# Recognition of a DUF5678 protein by a nanobody

The target is a DUF5678 domain-containing protein from Myxococcia.

Target sequence: MSRAFGRGERVQWDVLRRHSDYQGLWVALNAVRYDSGIPLEGELVDVDEDLAVLCARIQSAEDTACAILFCEDKSSTARGAVRSG

Starting nanobody, numbered sequentially like the target: EVQLVESGGGLVQTGGSLRLSCTASGSVTFIEFAGWYRQVPGTQYELVAGISEDGRIKYEDSVKGRFTISRDNAKNTLYLQMNSLKPEDTGMYYCAGTDDFFYRASWGQGTQVTVSS

The predicted pose of the binder on its target:
């Protein structure tokens, strides 16, 4: 139980990206629902602090349709809210 | 559509050199991340060399001093210079970048590198 959400759990993007367990981490989400191009929610697949490592794991697991997003609470950084993976 | 096209693989003798190239098009870039990965059948993908968003370069320990990653932002092209090749370097090599439109990592189809004794 190292983090608040488990693999396969459907989570709201605004909740996930602001959660203290995920600050500064990359997450991979599957089955993402969007509103006007902005991610709203998805199934948590994987997490890593290192984007290169996360990409390798997602590719090895054949979860290649995942959205990969950077978790940041600050609204002033474009990287955290809508960053393409 | 997103596309990454690798080239430069082939068969080479131990001690030889190869230069891999990868050109990105569409919404794929090497700005957030650029990487070369390899896979030997039956293994997971391993990062060979990567460039992170802050410009720092990382190499797998076994290739340090022999391989050099570089990129040409004007051509949206990533390179891997591979010198002093060993049979252990044999594998399928893939380039990877990020796709700003689809929120994902984008991977090429791979280029085979085979190093003979």
């Amino acid at each position: 139980m190292s983090r608040a959400f488990g693999r396969g759990e459907r989570v709201q993007w605004d909740v996930l990206r602001r959660h203290s367990d995920y600050q500064g981490l990359w997450v991979a989400l599957n089955a993402v629902r969007y509103d006007s191009g902005i991610p709203l929610e998805g199934e948590l697949v994987d997490v890593d602090e290192d984007l290169a490592v996360l990409c390798a794991r997602i590719q090895s697991a054949e979860d290649t349709a995942c959205a990969i997003l950077f978790c940041e609470d600050k609204s002033s950084t474009a990287r955290g809210a809508v960053r393409s993976g | 559509e997103v596309q990454l096209v690798e080239s430069g693989g082939g068969l080479v003798q131990t001690g030889g050199s190869l230069r891999l190239s990868c050109t990105a098009s569409g919404s794929v870039t090497f700005i957030e991340f650029a990487g070369w990965y390899r896979q030997v059948p039956g293994t997971q993908y391993e990062l060979v060399a990567g460039i992170s968003e802050d410009g720092r370069i990382k190499y797998e320990d076994s290739v340090k001093g022999r391989f050099t990653i570089s990129r040409d932002n004007a051509k949206n092209t990533l390179y891997l210079q591979m010198n002093s090749l060993k049979p252990e370097d044999t594998g399928m090599y893939y380039c990877a970048g990020t796709d700003d439109f689809f929120y994902r990592a984008s991977w090429g189809q791979g280029t085979q590198v085979t190093v003979s004794s």

All structures and changes in binding described here are computed predictions, with no laboratory measurement behind them.

## CDR3 against the target's strands

The first variant carries Y103D in the binder's CDR3, and it ranks far below the starting design. The original tyrosine lies against target Y34, P39, A67, L69, V82 and R83. It also donates a hydrogen bond to the backbone of target G37, while its main chain pairs with that of target I68. With aspartate, the model finds no reliable binding mode. The starting design seems to depend on this ring, whose largely nonpolar surroundings a short, charged side chain would cover poorly.

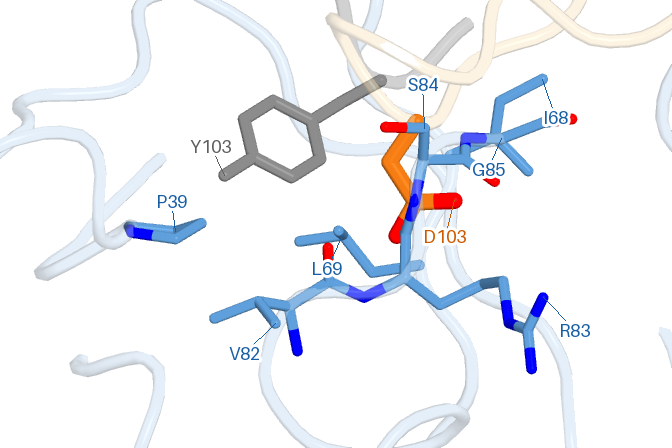
Y103D laid onto the earlier design's pose near target P39, I68, L69 and V82, with the old side chain gray, the new one orange and target residues blue. The close-ups each come from a single predicted structure, whose polar contacts are dashed; only those that persist from model to model count as bonds in the text.

Combining D99N with Y103H also has a strongly negative predicted effect, and the complex becomes uncertain. Binder D99 has no consistent contact to lose. Histidine keeps a ring at 103, but a smaller, more polar one that may not reach target G37. That is a plausible cause, although D99N could contribute by altering the loop.

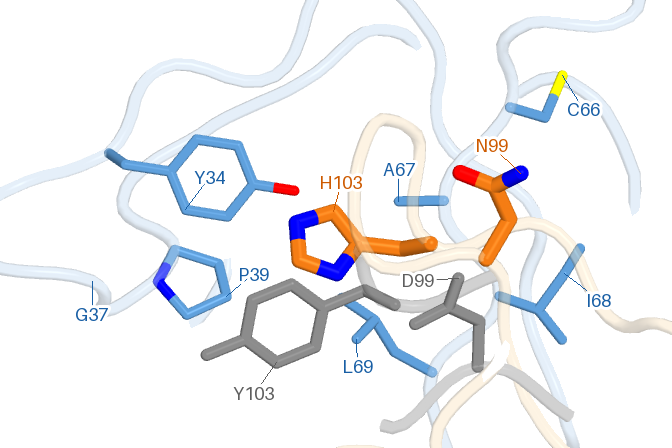
Y103H and D99N, with target Y34, G37, P39, I68 and L69.

With A105L, the design ranks much lower. The binder's alanine rests on C55 in the target's helix, and the leucine variant cannot be placed with confidence. Leucine would suit the nonpolar character of that contact, so the likely difficulty is size: there may be room for little more than a methyl group.

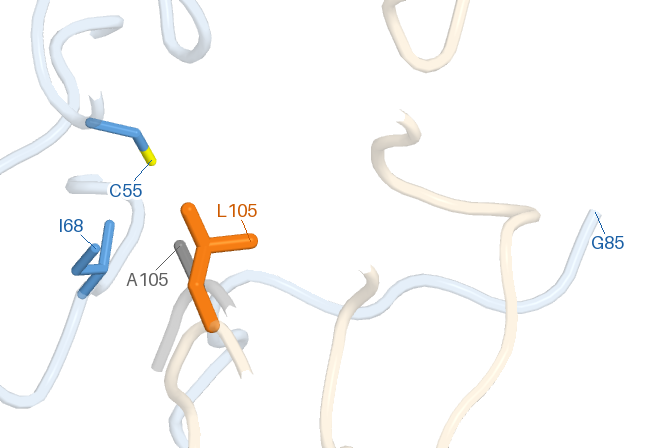
A105L beside target C55, I68 and G85.

## Charged positions and their neighbors

The predicted effect of K58E, in CDR2, is strongly negative. Binder K58 forms a salt bridge with target D50, and glutamate would replace that attraction with repulsion between like charges. No dependable complex emerges, which suggests that the charge pair helps to position the nanobody.

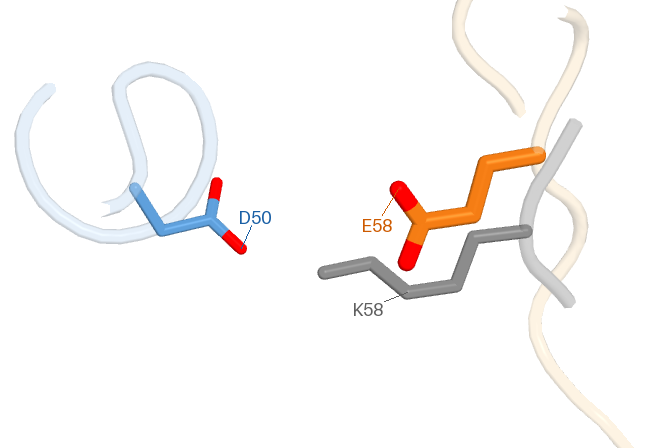
K58E and target D50.

D100Y, in CDR3, ranks far lower than the starting design. Binder D100 makes no lasting contact with the target, yet the tyrosine variant has no well-defined binding mode. Lost contacts cannot explain this result, though a bulky ring might change how the loop sits.

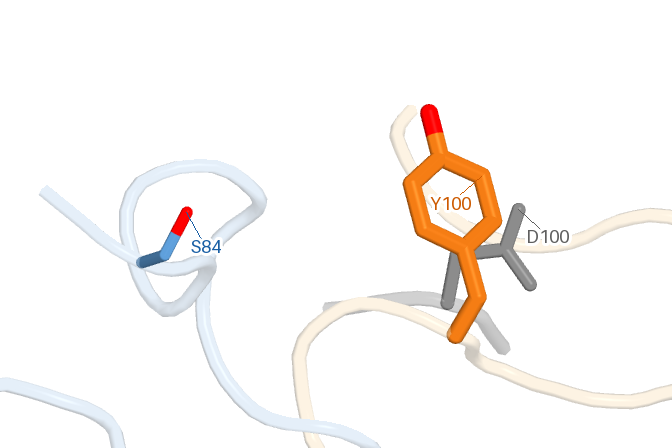
D100Y near target S84.

The double substitution D100W and Y103W ranks lower. Binder W100 only grazes target A81. W103 preserves the hydrogen bonds to target G37 and I68 and the packing on P39 and L69, but it exchanges Y34, A67, V82 and R83 for A78 and R79. Binder W107 also loses contact with target A56. The larger ring appears to fit the site differently, but the cost cannot be assigned to either tryptophan alone.

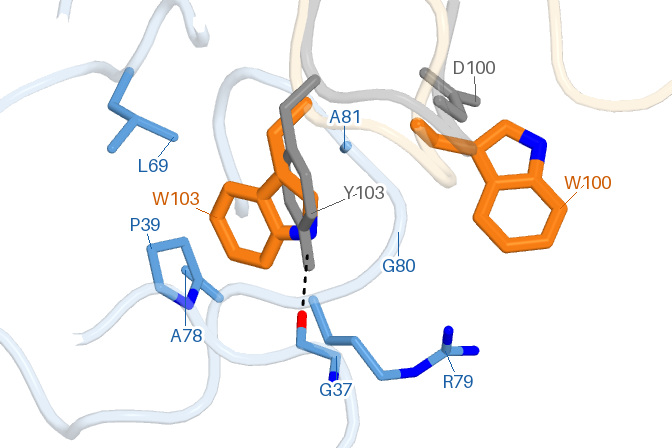
Y103W and D100W, with target G37, P39, L69, A78, R79 and A81.

For R104N, the predicted effect is large and negative, with no trustworthy placement of the nanobody. Binder R104 merely brushes target T64, A65 and C66, so its contacts give little explanation. Its length or positive charge may help to organize CDR3 next to Y103.

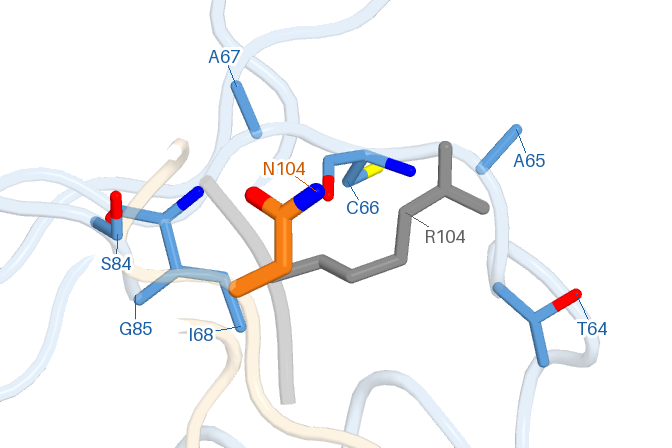
R104N laid onto the earlier design's pose, near target T64, A65, C66 and I68.

A variant with E32D and Y103E ranks far lower, and its binding mode is unresolved. In CDR1, binder E32 packs against target R83 and forms a salt bridge with it. Aspartate retains the charge but has less reach. Meanwhile, glutamate at 103 puts an acid in the tyrosine's largely nonpolar site. The resemblance to Y103D makes this second substitution a reasonable suspect, without clearing the first.

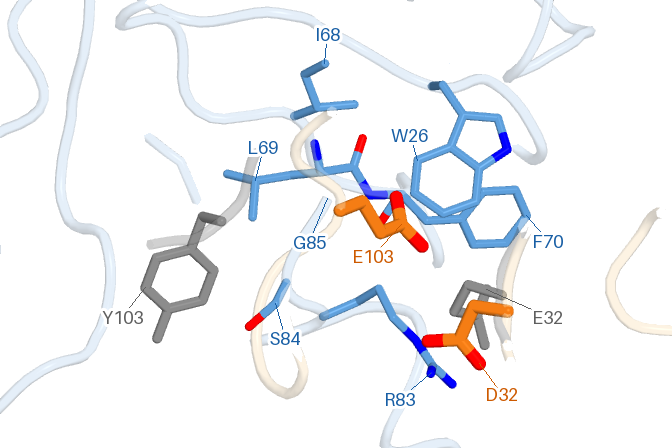
Y103E and E32D laid onto the earlier design's pose, with target W26, I68, L69 and R83.

Pairing E53S with K58E gives a strongly negative predicted effect. Binder E53 has no stable contact with the target. Removing this acid offsets part of the added negative charge, but it cannot restore the salt bridge to target D50. As with K58E alone, the model does not settle on a complex.

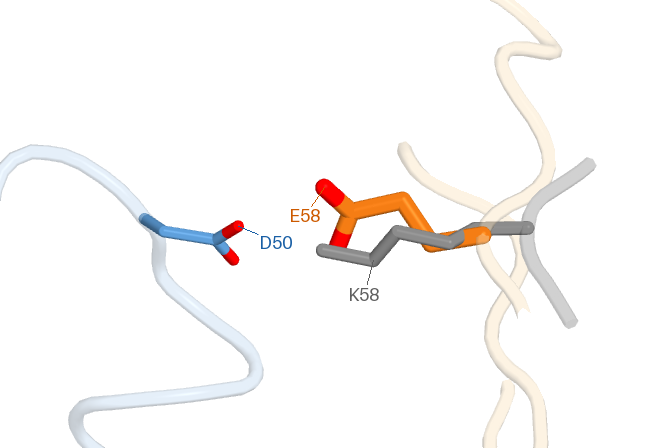
K58E with target D50.

F33Y together with R104F ranks far below the starting design and leaves the binder's position uncertain. Binder F33 lies on target L51 and A52, a nonpolar patch where an added hydroxyl might lack a partner. Phenylalanine at 104 removes the arginine's charge and flexibility. Since R104N is already damaging in the predictions, this pair says little about tyrosine at 33 by itself.

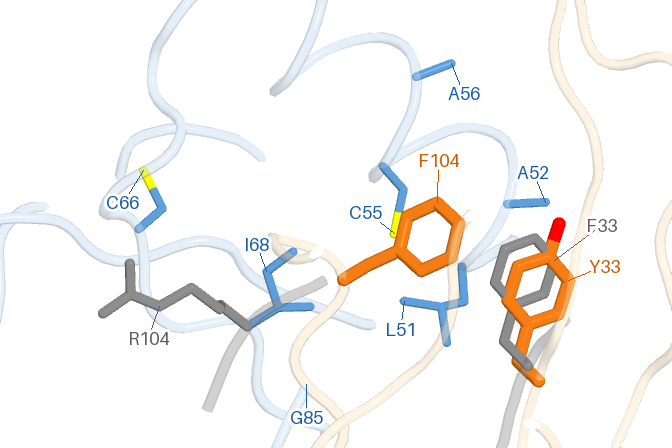
R104F and F33Y laid onto the earlier design's pose, with target L51, A52, C55, C66 and I68.

The predicted effect of E32G with A105R is again strongly negative, and no convincing complex forms. Glycine gives up the side chain that meets target R83, while arginine brings bulk and charge to the small contact with target C55. Crowding at 105 would agree with the leucine result, but either substitution could be responsible.

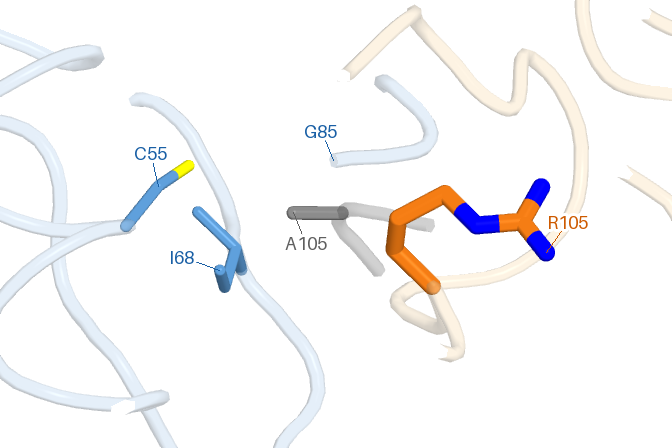
A105R laid onto the earlier design's pose, beside target C55, I68 and G85.

E32Y with R104H also ranks much lower. Tyrosine cannot make the salt bridge to target R83, and histidine is shorter than arginine and usually uncharged. The binding mode is too uncertain to reveal new contacts, and the two effects cannot be separated. The starting sequence remains the best design so far.

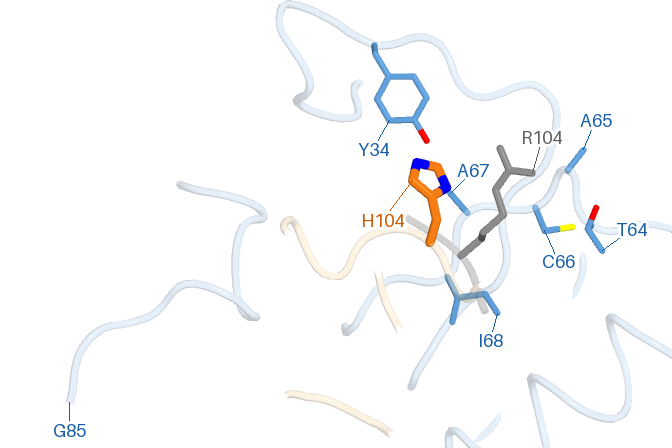
R104H near target Y34, T64, A65, C66 and I68.

## CDR2 beside target D50

The variant S52Y ranks higher. The binder's serine has no persistent contact with the target, whereas tyrosine reaches across to pack on target D50 and A52 and to hydrogen-bond with D50. A ring with a polar tip suits this junction between an acidic loop residue and a nonpolar helix surface. The gain probably comes from extending a site already used by binder F33 and K58. S52Y is carried forward in the best design so far.

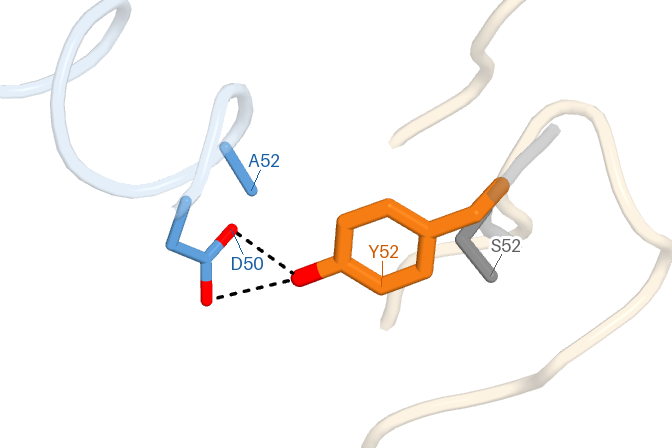
S52Y with target D50 and A52.

## CDR1 and CDR3 around target V82

Adding E32I and D100P has a positive predicted effect. In the S52Y design, binder E32 packs on target V82 and R83, without its earlier salt bridge, and binder D100 packs on V82. Isoleucine and proline keep those same partners, and binder W107 gains a hydrogen bond to target Q59.

Nonpolar side chains plausibly suit the valine better than carboxylates, which are costly to shield from water. Proline may also stiffen CDR3 without the bulk of the aromatic residues tried there. Neither substitution is tested alone, so the credit belongs to the pair, and both join S52Y in the best design so far.

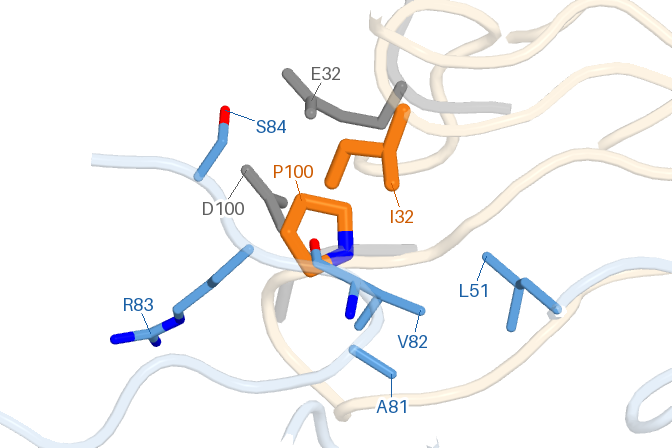
E32I and D100P, with target L51, A81, V82 and R83.

T98V leaves the ranking essentially unchanged. Replacing the threonine's hydroxyl with a methyl group shifts this binder residue's contact from target V82 to L51. Binder I32 picks up target W26, but A105 loses target C55 and W107 loses its hydrogen bond to Q59. These gains and losses appear to balance, and T98 is retained.

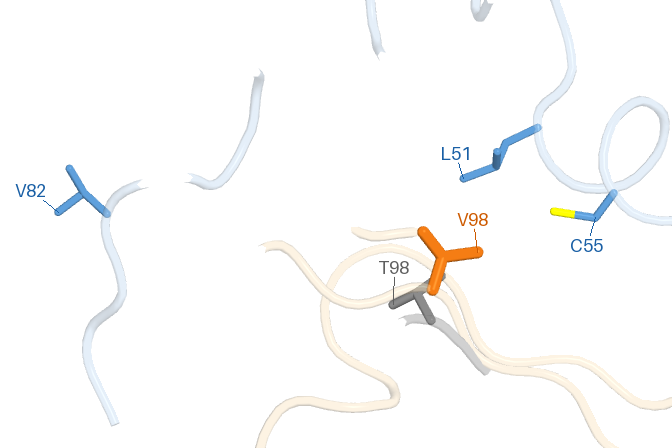
T98V among target L51, C55 and V82.

With R104L, the variant ranks far below the best design so far. Binder R104 now makes only glancing contact with target C66 and V82, yet leucine leaves the model without a credible binding mode. Every variant that replaces this arginine has fared badly, whether the new residue is polar, aromatic or aliphatic. That points to a role in loop shape or charge balance that its contacts do not show.

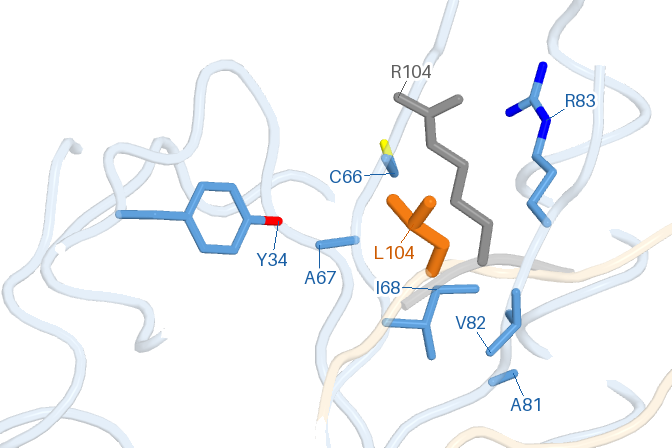
R104L near target Y34, C66, I68, V82 and R83.

The combination of T98V and Y103D ranks about level with the best design so far. Binder D103 keeps the main-chain pairing with target I68 and the packing on A67 and L69. It now hydrogen-bonds to target Y34, while losing G37, P39, V82 and R83. V98 again meets target L51, with the same changes at binder I32, A105 and W107 as before.

Compared with T98V alone, Y103D therefore has little predicted effect, in sharp contrast to its effect on the starting design. The substitutions made since then may hold the nanobody well enough to make the ring dispensable. Neither T98V nor Y103D is carried forward.

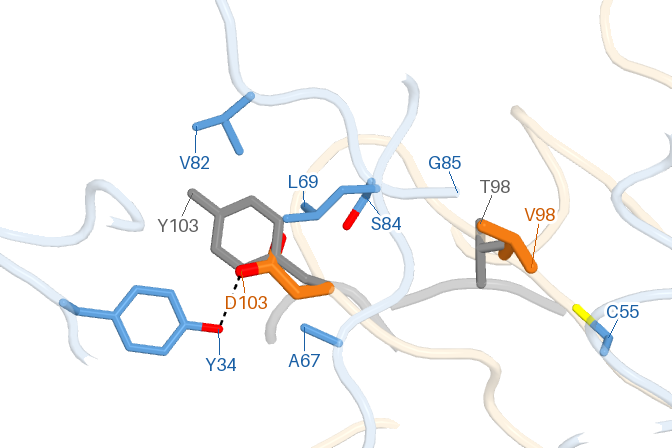
Y103D and T98V, with target Y34, C55, A67, L69 and V82.

## The interface as a whole

The best design overall contains E32I, S52Y and D100P. It ranks far higher than the starting nanobody, and its predicted interface is of moderate confidence.

Final sequence: EVQLVESGGGLVQTGGSLRLSCTASGSVTFIIFAGWYRQVPGTQYELVAGIYEDGRIKYEDSVKGRFTISRDNAKNTLYLQMNSLKPEDTGMYYCAGTDPFFYRASWGQGTQVTVSS

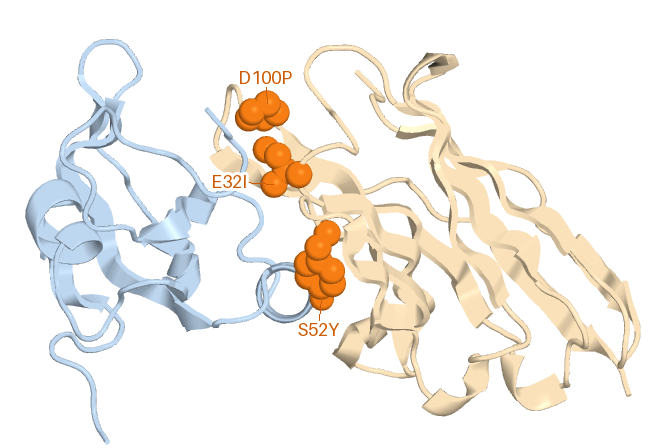
The final complex, with the target pale blue, the binder pale orange and the side chains that differ from the start as orange spheres.

The predictions favor a binder that covers the target's helix with aromatic and other nonpolar side chains. Binder F33 and L47 meet the end containing target L51 and A52, while binder Y37, Y45 and W107 follow the helix to Q59 and S60, adding hydrogen bonds. These framework residues were never varied, so their importance is inferred from contacts. At target D50, the favored partners are a positive lysine at binder position 58 and a tyrosine at 52 that both packs and hydrogen-bonds.

Around target V82, the modelled preference is for isoleucine at binder position 32 together with proline at 100, with threonine or valine acceptable at 98. Position 103 pairs through its backbone with target I68. Tyrosine is the best-supported side chain there, although aspartate is tolerated in the improved design carrying T98V. The predictions argue against an acid at binder position 58, a large aromatic at 100 and a bulky residue at 105, where alanine fits against target C55. They also favor keeping binder R104, however little it touches the target.